# Fitting a nanobody to ribosomal protein mL53

The site on mL53, a large ribosomal subunit protein from Ustilaginales fungi, posed a mixed chemical problem. Across a helix, strands and loops, it placed positive charges and polar backbone beside nonpolar side chains. A binder had to cover the greasy parts without stranding polar groups away from water.

Target sequence: MSLPASSLRQITSVHLSFAPLSSSQSARSLRLFLARLPARPPAAGMDLPEIKATTVSRDQDQCITVTYRNKQTLQFDEKAVRVGIADLVRKIEAPAKALKLKEEGL

Starting nanobody: EVQLVESGGGLVQPGGSLTLSCAASGFTFSDSMMAWYRQAPGKKRELVAGIINVRVGYYMDSVKGRFTISRDNAKNSVYLQMNSLRAEDTAVYYCAAGDIDSDSFRYWGQGTLVTVSS

Computed backbone of the complex, before any changes:
Amino acid sequence: MSLPASSLRQITSVHLSFAPLSSSQSARSLRLFLARLPARPPAAGMDLPEIKATTVSRDQDQCITVTYRNKQTLQFDEKAVRVGIADLVRKIEAPAKALKLKEEGL
Amino acid sequence: EVQLVESGGGLVQPGGSLTLSCAASGFTFSDSMMAWYRQAPGKKRELVAGIINVRVGYYMDSVKGRFTISRDNAKNSVYLQMNSLRAEDTAVYYCAAGDIDSDSFRYWGQGTLVTVSS
Repeated sequence: MSLPASSLRQITSVHLSFAPLSSSQSARSLRLFLARLPARPPAAGMDLPEIKATTVSRDQDQCITVTYRNKQTLQFDEKAVRVGIADLVRKIEAPAKALKLKEEGL
Repeated sequence: EVQLVESGGGLVQPGGSLTLSCAASGFTFSDSMMAWYRQAPGKKRELVAGIINVRVGYYMDSVKGRFTISRDNAKNSVYLQMNSLRAEDTAVYYCAAGDIDSDSFRYWGQGTLVTVSS
């Protein structure tokens, strides 16, 4: 289950910090989010966002930082990513969907 | 039956390089998270590097900038390029695999010995 192309077009970068040795829901959801990112562009002419993953030792230091086409940068801290993968995707997609609606004029 | 078979270990001088390989079989490799662990004498097994998809590897601080993890899903293989080797990198290196949906690495290879010595 990959992110839709329409959401990927609105995202310019994704930087994750996660605890790879942790069994926490936050660590699982961040790992699963990485797995949902496509290895190749899903449509012709589409660029993929820049992706960077780093490791942290403590669960509370986990986060994901997403930059959108309007240069808005949002950081989702450990509490925000302490959700299932479907909810994490929904949170990250919400600003992308809002940007798409603004570009379409209604 | 799941099998992970490491190769490429050996004796190398400080500052040298080695490439470790891990051949996998018996599971859907493209749906897996893969990692390299190491265990030095008298120490606990520790994570070295991991890779979830072909775009992104992650590394522990002690090896960042020196080691590179990669995977080839067509060959069911994962690799660890080790550069600028140091004496503290001496260990048995293990390939590990887990389901991307799981909390742990379930499958382990037998290990390959890397010795960094003058």

Nothing was measured in a laboratory: every structure and every effect was a computed prediction. Numbering ran sequentially along each chain, without an antibody scheme.

At the start, the nanobody's second binding loop, CDR2, reached from the target's helix to its strands. CDR3 met target Arg28 and Arg31, while the framework rested on target Pro20 and Leu21. Each mutant was made from the best design so far, and all mutations were in the binder.

## CDR2 and its neighbouring loops

R55H replaced a CDR2 arginine that hydrogen-bonded to the backbone of target Pro38 and Pro49 and lay against Ala39, Leu48 and Ile51. The mutation was predicted to impair binding and was dropped. No reliable bound arrangement emerged, but histidine was probably too short to bridge the two backbone sites.

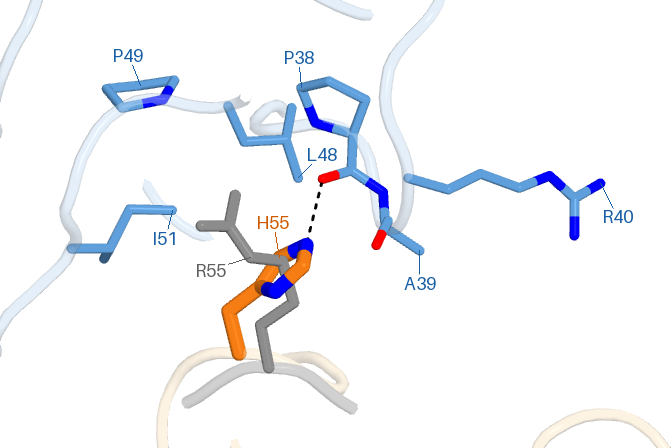
R55H near target Pro38, Ala39, Leu48, Pro49 and Ile51, with the old side chain gray, the new one orange and target residues blue. Only one of the repeated predictions is pictured each time, with dashes for its possible hydrogen bonds; the description keeps to bonds found in a majority of the models.

Y58L and D101E came together. Binder Tyr58 had covered target Phe18, Pro20 and Thr55, and binder Asp101 had made a backbone hydrogen bond with target Arg28. Against the best design so far, predicted binding was better, and both mutations were carried forward. The leucine additionally reached target Ala53 and Thr54, and the glutamate added target Leu32, although binder Asp103 lost its salt bridge to target Arg31. Broader packing may have helped, but neither mutation could be credited alone.

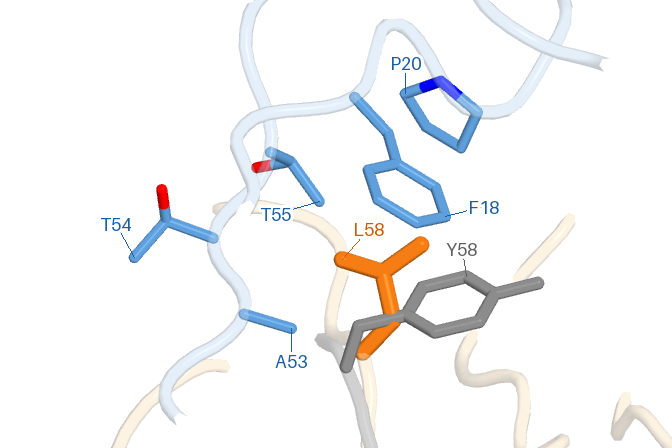
Y58L beside target Phe18, Pro20, Ala53, Thr54 and Thr55.

I52E and V56F changed an isoleucine resting on target Arg31, Leu34 and Ala35 and a valine touching target Leu34, Ile51, Lys52 and Ala53. The mutant was predicted to bind far less readily and could not be placed with confidence. Buried charge at 52, crowding at 56, or both could have been responsible.

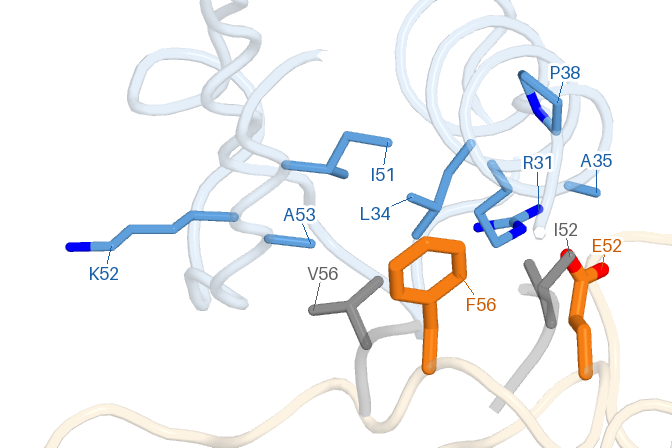
I52E and V56F near target Arg31, Leu34, Ala35, Ile51 and Ala53.

N53L and S102E replaced an asparagine hydrogen-bonded to the backbone of target Leu34 and Leu37, and a serine with a backbone hydrogen bond to target Arg31. The computed verdict was a greatly impaired binder, with no dependable pose. Leucine's side chain cannot form hydrogen bonds, which offered one explanation, though the glutamate's share was unknown.

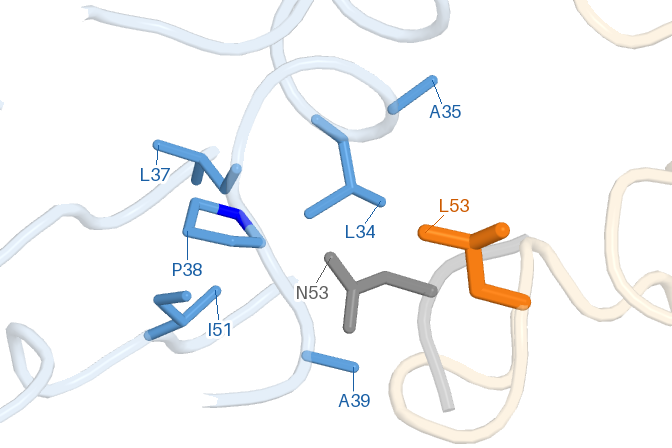
N53L beside target Leu34, Ala35 and Leu37.

M33E altered a CDR1 methionine that only grazed target Arg31. With it, the binder was expected to bind far less tightly. Glutamate near arginine might have seemed a natural match, but the complex was uncertain and the contacts did not explain the loss.

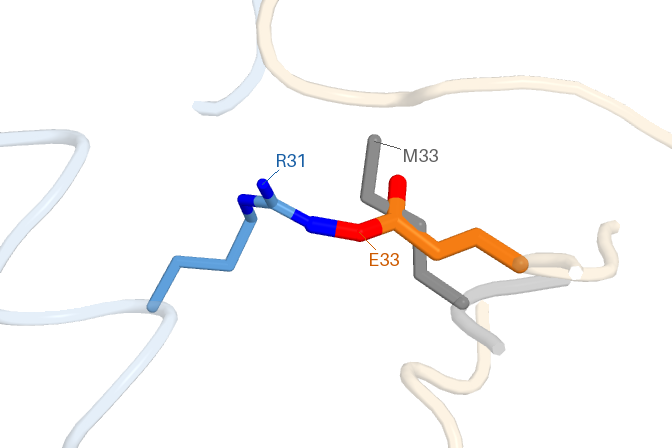
M33E beside target Arg31.

R55L replaced the arginine that bridged the backbone of target Pro38 and Pro49. It was instructive because predicted binding fell sharply, leaving no trustworthy pose. Leucine could imitate arginine's greasy stem, but presumably not its reach or its hydrogen-bonding tip.

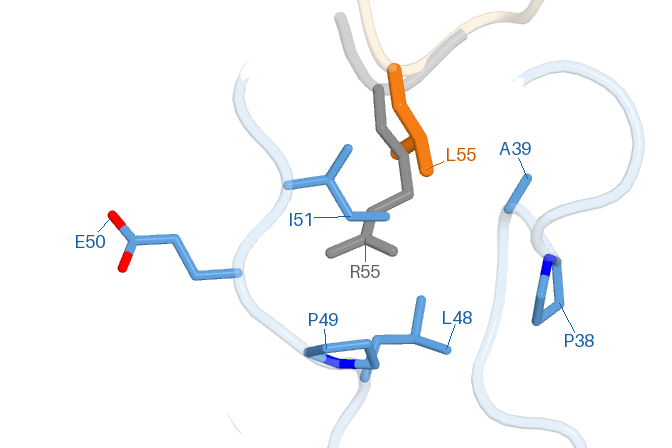
R55L near target Pro38, Ala39, Leu48 and Pro49.

M33E, L58Y and D99P spanned all three loops. The methionine had brushed target Arg31, the leucine had covered target Phe18, Pro20 and Ala53 through Thr55, and the aspartate had lacked a steady target partner. Predicted binding was judged far better, making this the best design so far.

Binder Glu33 now formed a salt bridge with target Arg31, the tyrosine regained its original contacts, and the proline made no lasting contact. Binder Val54 also reached target Ala39, and binder Asp103 met target Leu21 and Ser22. Proline may have shaped CDR3 favorably, but its effect was not isolated. Since M33E alone had fared badly, its value apparently depended on one or both companions.

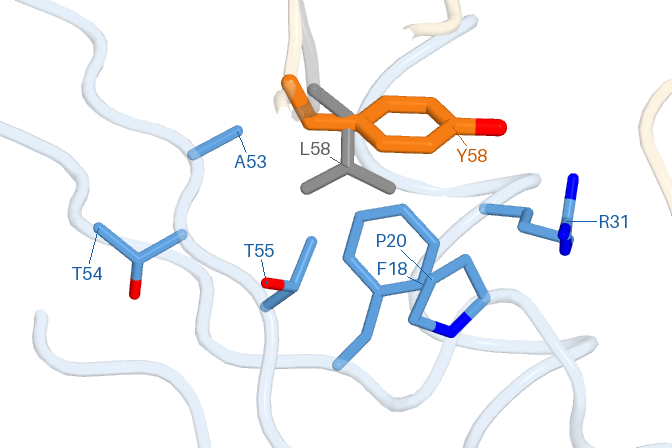
L58Y with target Phe18, Pro20, Arg31 and Thr55.

## The helix end and the adjoining strand

N53L, now alone, removed the amide bonded to the backbone of target Leu34 and Leu37. The nanobody was predicted to bind far less readily, and its placement became unreliable. Carbonyls at a helix end often lack partners, and asparagine probably supplied what leucine could not.

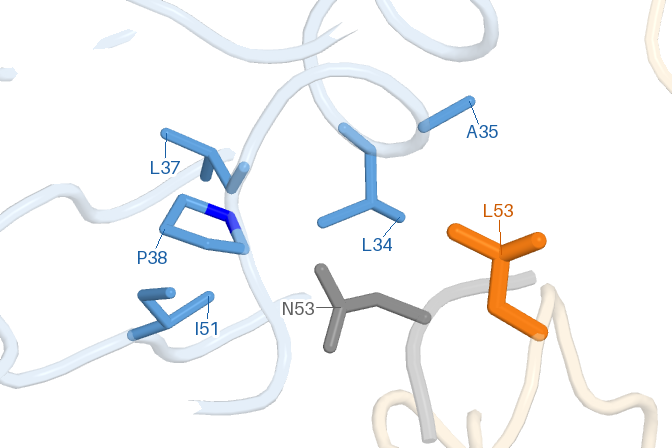
N53L near target Leu34, Leu37 and Pro38.

V56D changed the valine lying against target Ile51, Lys52 and Ala53. The predicted verdict was a much poorer binder, without a convincing complex. Despite the nearby lysine, stripping water from a carboxylate against this largely nonpolar patch was probably costly.

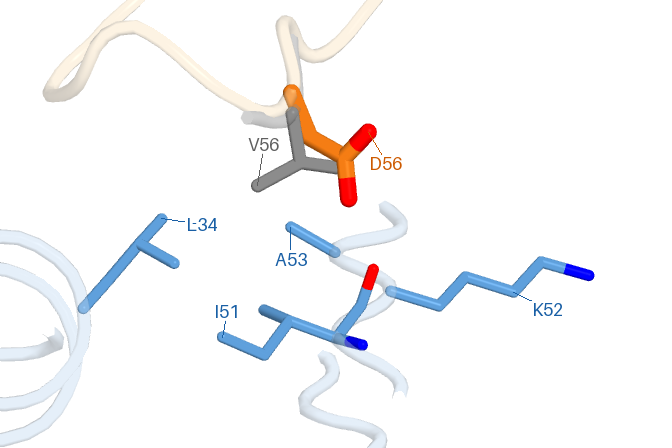
V56D beside target Leu34, Ile51, Lys52 and Ala53.

## The helix face and its surroundings

I52M, I100Q and D103Q were combined. Binder Ile52 had touched target Arg31, Leu34 and Ala35; binder Ile100, target Arg31, Leu32 and Ala35; and binder Asp103, target Leu21 through Ser23. The mutant was expected to bind far less tightly. Methionine kept the same partners, but binder Gln100 retained only target Ala35. Binder Gln103 gained a hydrogen bond to target Pro20's backbone while losing both serines. The lost packing may have outweighed the new bond.

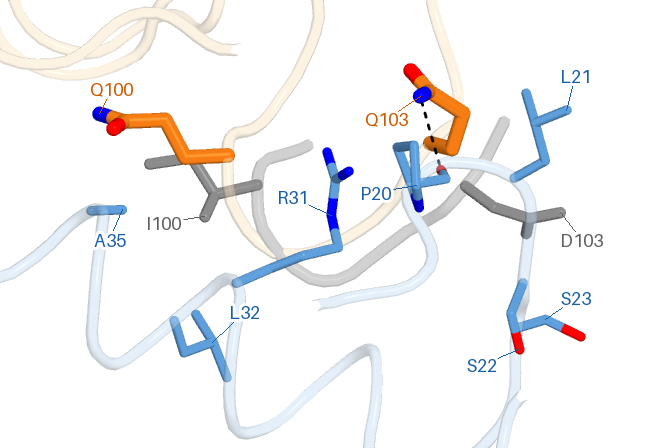
I100Q and D103Q with target Pro20 through Ser23, Arg31, Leu32 and Ala35.

E101D and S102Y changed a glutamate lying on target Arg28 and Leu32 and a serine with a backbone bond to target Arg31. The pair impaired predicted binding. Aspartate kept both partners and added a backbone hydrogen bond with target Arg28, whereas tyrosine found no steady contact. This hinted that the ring fitted poorly, although the two effects were not separated.

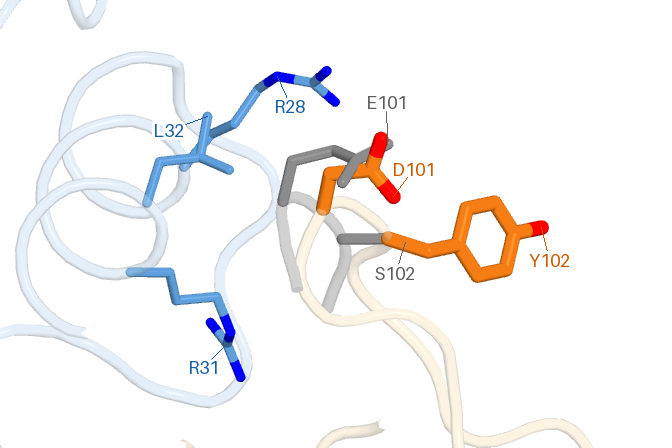
E101D and S102Y near target Arg28, Arg31 and Leu32.

I52R replaced the isoleucine seated on target Arg31, Leu34 and Ala35. Compared with the best design so far, predicted binding was far worse, and no reliable pose formed. A long cation probably suited neither the compact nonpolar patch nor the neighbouring target arginine.

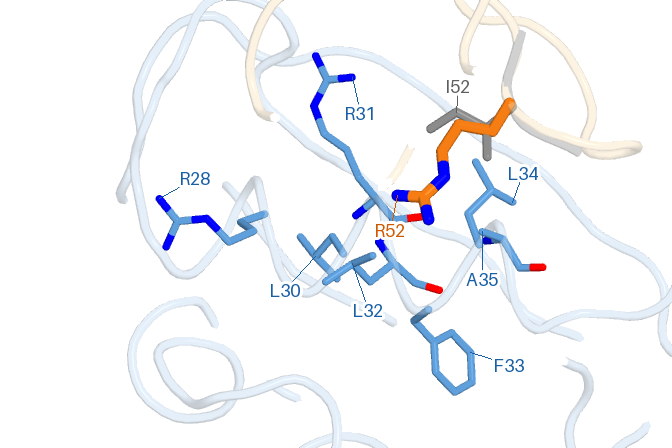
I52R laid onto the earlier design's pose, near target Arg28, Arg31, Leu34 and Ala35.

N53V, V56S and Y59Q all lay in CDR2. The asparagine had bonded to target Leu34 and Leu37, the valine had touched target Ile51 through Ala53, and the tyrosine had shared a backbone hydrogen bond with target Thr55. The mutant was predicted to bind less readily. The new valine merely skimmed target Leu34 and Ala35, serine touched target Leu34, and glutamine hardly reached target Thr55. Lost hydrogen bonds and strand packing plausibly both contributed.

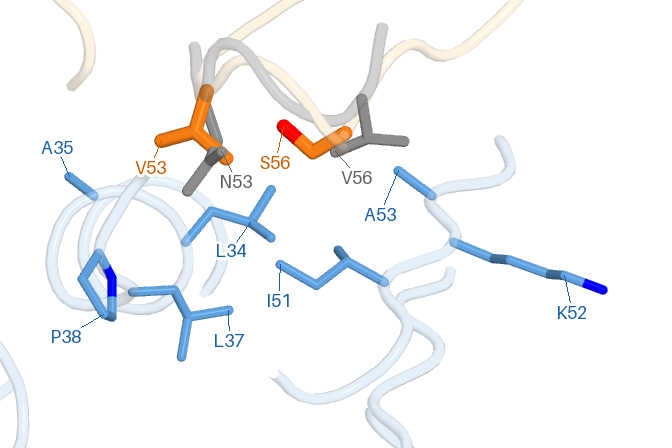
N53V and V56S near target Leu34, Ala35, Leu37 and Ile51 through Ala53.

I52Y, Y59F and S102E altered the isoleucine on the target helix and the residues making backbone bonds with target Thr55 and Arg31, respectively. The computed verdict was a severely impaired binder whose position was uncertain. An oversized ring at 52 was one possible cause, but the other mutations could not be cleared.

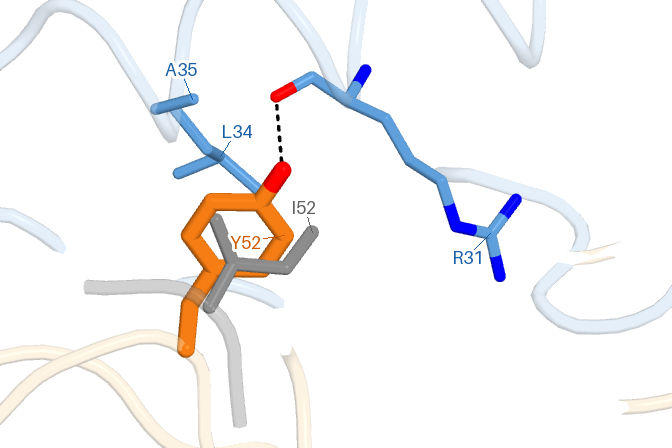
I52Y beside target Arg31, Leu34 and Ala35.

## The flanking loops and strands

Y59S, E101I and D103L replaced residues that met, respectively, target Thr55, target Arg28 and Leu32, and target Leu21 through Ser23. With these, the binder was expected to bind far less tightly. Serine preserved the backbone bond, but isoleucine lost target Arg28 and leucine lost target Ser23. Binder Asn53 also lost its hold on target Leu34. Removing two negative charges near the helix's arginines may have weakened attraction and shifted the fit.

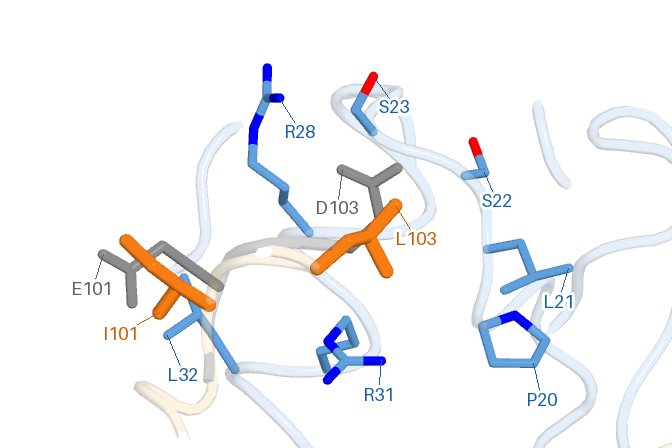
E101I and D103L with target Leu21 through Ser23, Arg28 and Leu32.

V56Y exchanged the valine on target Ile51, Lys52 and Ala53 for an aromatic residue. It deserved attention because predicted binding dropped steeply, with no credible placement. Together with the earlier phenylalanine mutant, it suggested too little room for a ring.

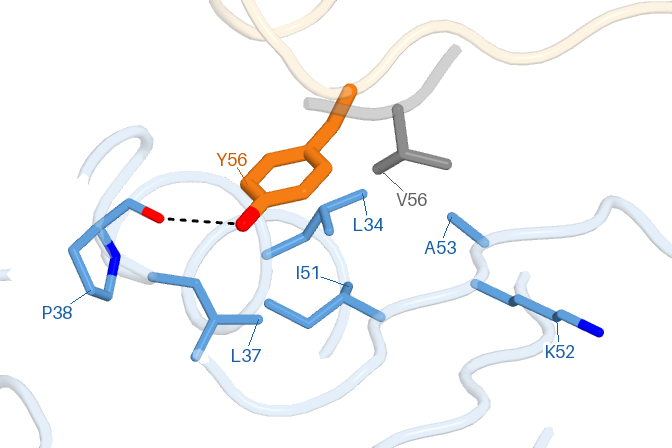
V56Y near target Leu34, Ile51, Lys52 and Ala53.

D103P replaced the CDR3 aspartate resting on target Leu21, Ser22 and Ser23. Predicted binding was judged better than that of the best design so far, and the mutation was kept. Proline held the same partners, while binder Met60 reached target Pro20 and binder Ile100 regained a backbone hydrogen bond with target Arg31. Proline's restricted backbone may have steadied a suitable loop shape, which glutamine and leucine could not have done in the same way.

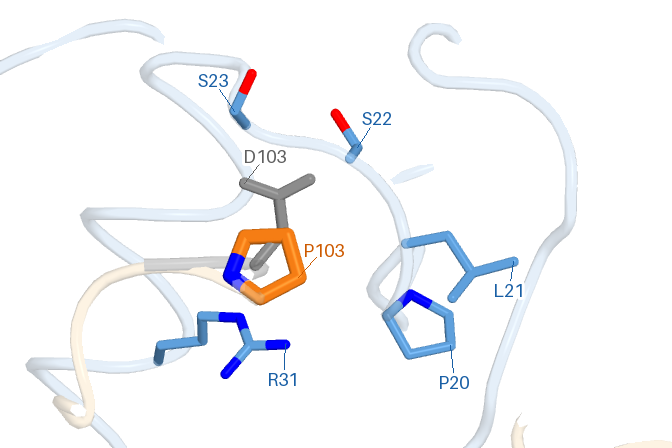
D103P with target Pro20 through Ser23 and Arg31.

E33D and R55F changed the glutamate paired with target Arg31 and the arginine bonded to target Pro38 and Pro49. The mutant was predicted to bind far less readily. Aspartate maintained the salt bridge, and phenylalanine lay against target Leu37, Pro38, Ala39 and Ile51, but both arginine hydrogen bonds vanished, as did the bond from binder Asn53 to target Leu37. Earlier results at 55 made arginine's removal the likelier cause, though E33D was never tested alone.

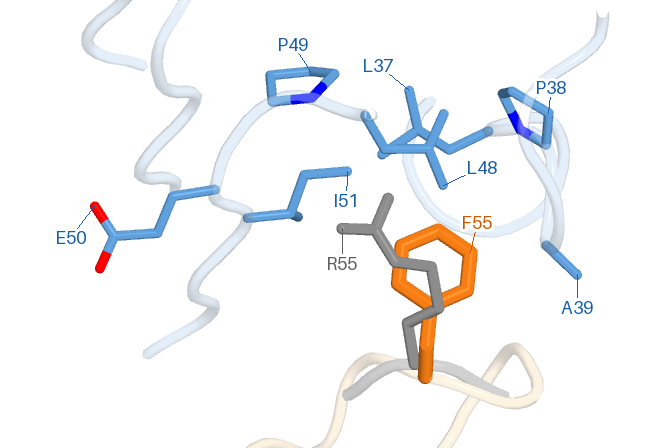
R55F beside target Leu37, Pro38, Ala39, Pro49 and Ile51.

## The whole interface

The best design overall carried M33E, D99P, D101E and D103P, with position 58 restored to tyrosine. It was predicted to bind far better than the start, through a confidently modelled interface.

Final sequence: EVQLVESGGGLVQPGGSLTLSCAASGFTFSDSEMAWYRQAPGKKRELVAGIINVRVGYYMDSVKGRFTISRDNAKNSVYLQMNSLRAEDTAVYYCAAGPIESPSFRYWGQGTLVTVSS

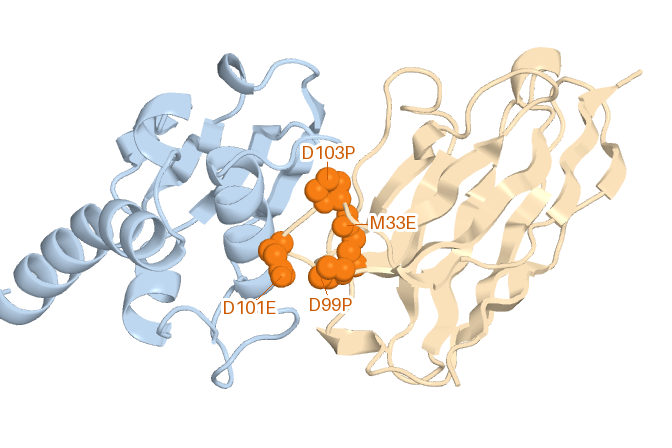
The final complex, with the target pale blue, the binder pale orange and side chains differing from the start as orange spheres.

The predictions favored keeping the binder's CDR2 core: a compact hydrophobic Ile52 on the helix, a small nonpolar Val56 on the strand, and the hydrogen-bond donors Asn53 and Arg55 facing target backbone. Binder Tyr58 covered target Phe18 and Pro20, although leucine also served in one improved design.

Around that core, they favored binder Pro103 against the target's Leu21 loop. With less direct evidence, they supported a nonpolar Ile100, an acidic Glu101 and a small Ser102 in the binder, and Glu33 opposite target Arg31 when binder Tyr58 and Pro99 accompanied it. They argued against charge or aromatic bulk at 52 and 56, and against trading the hydrogen bonds at 53 and 55 for greasy contact.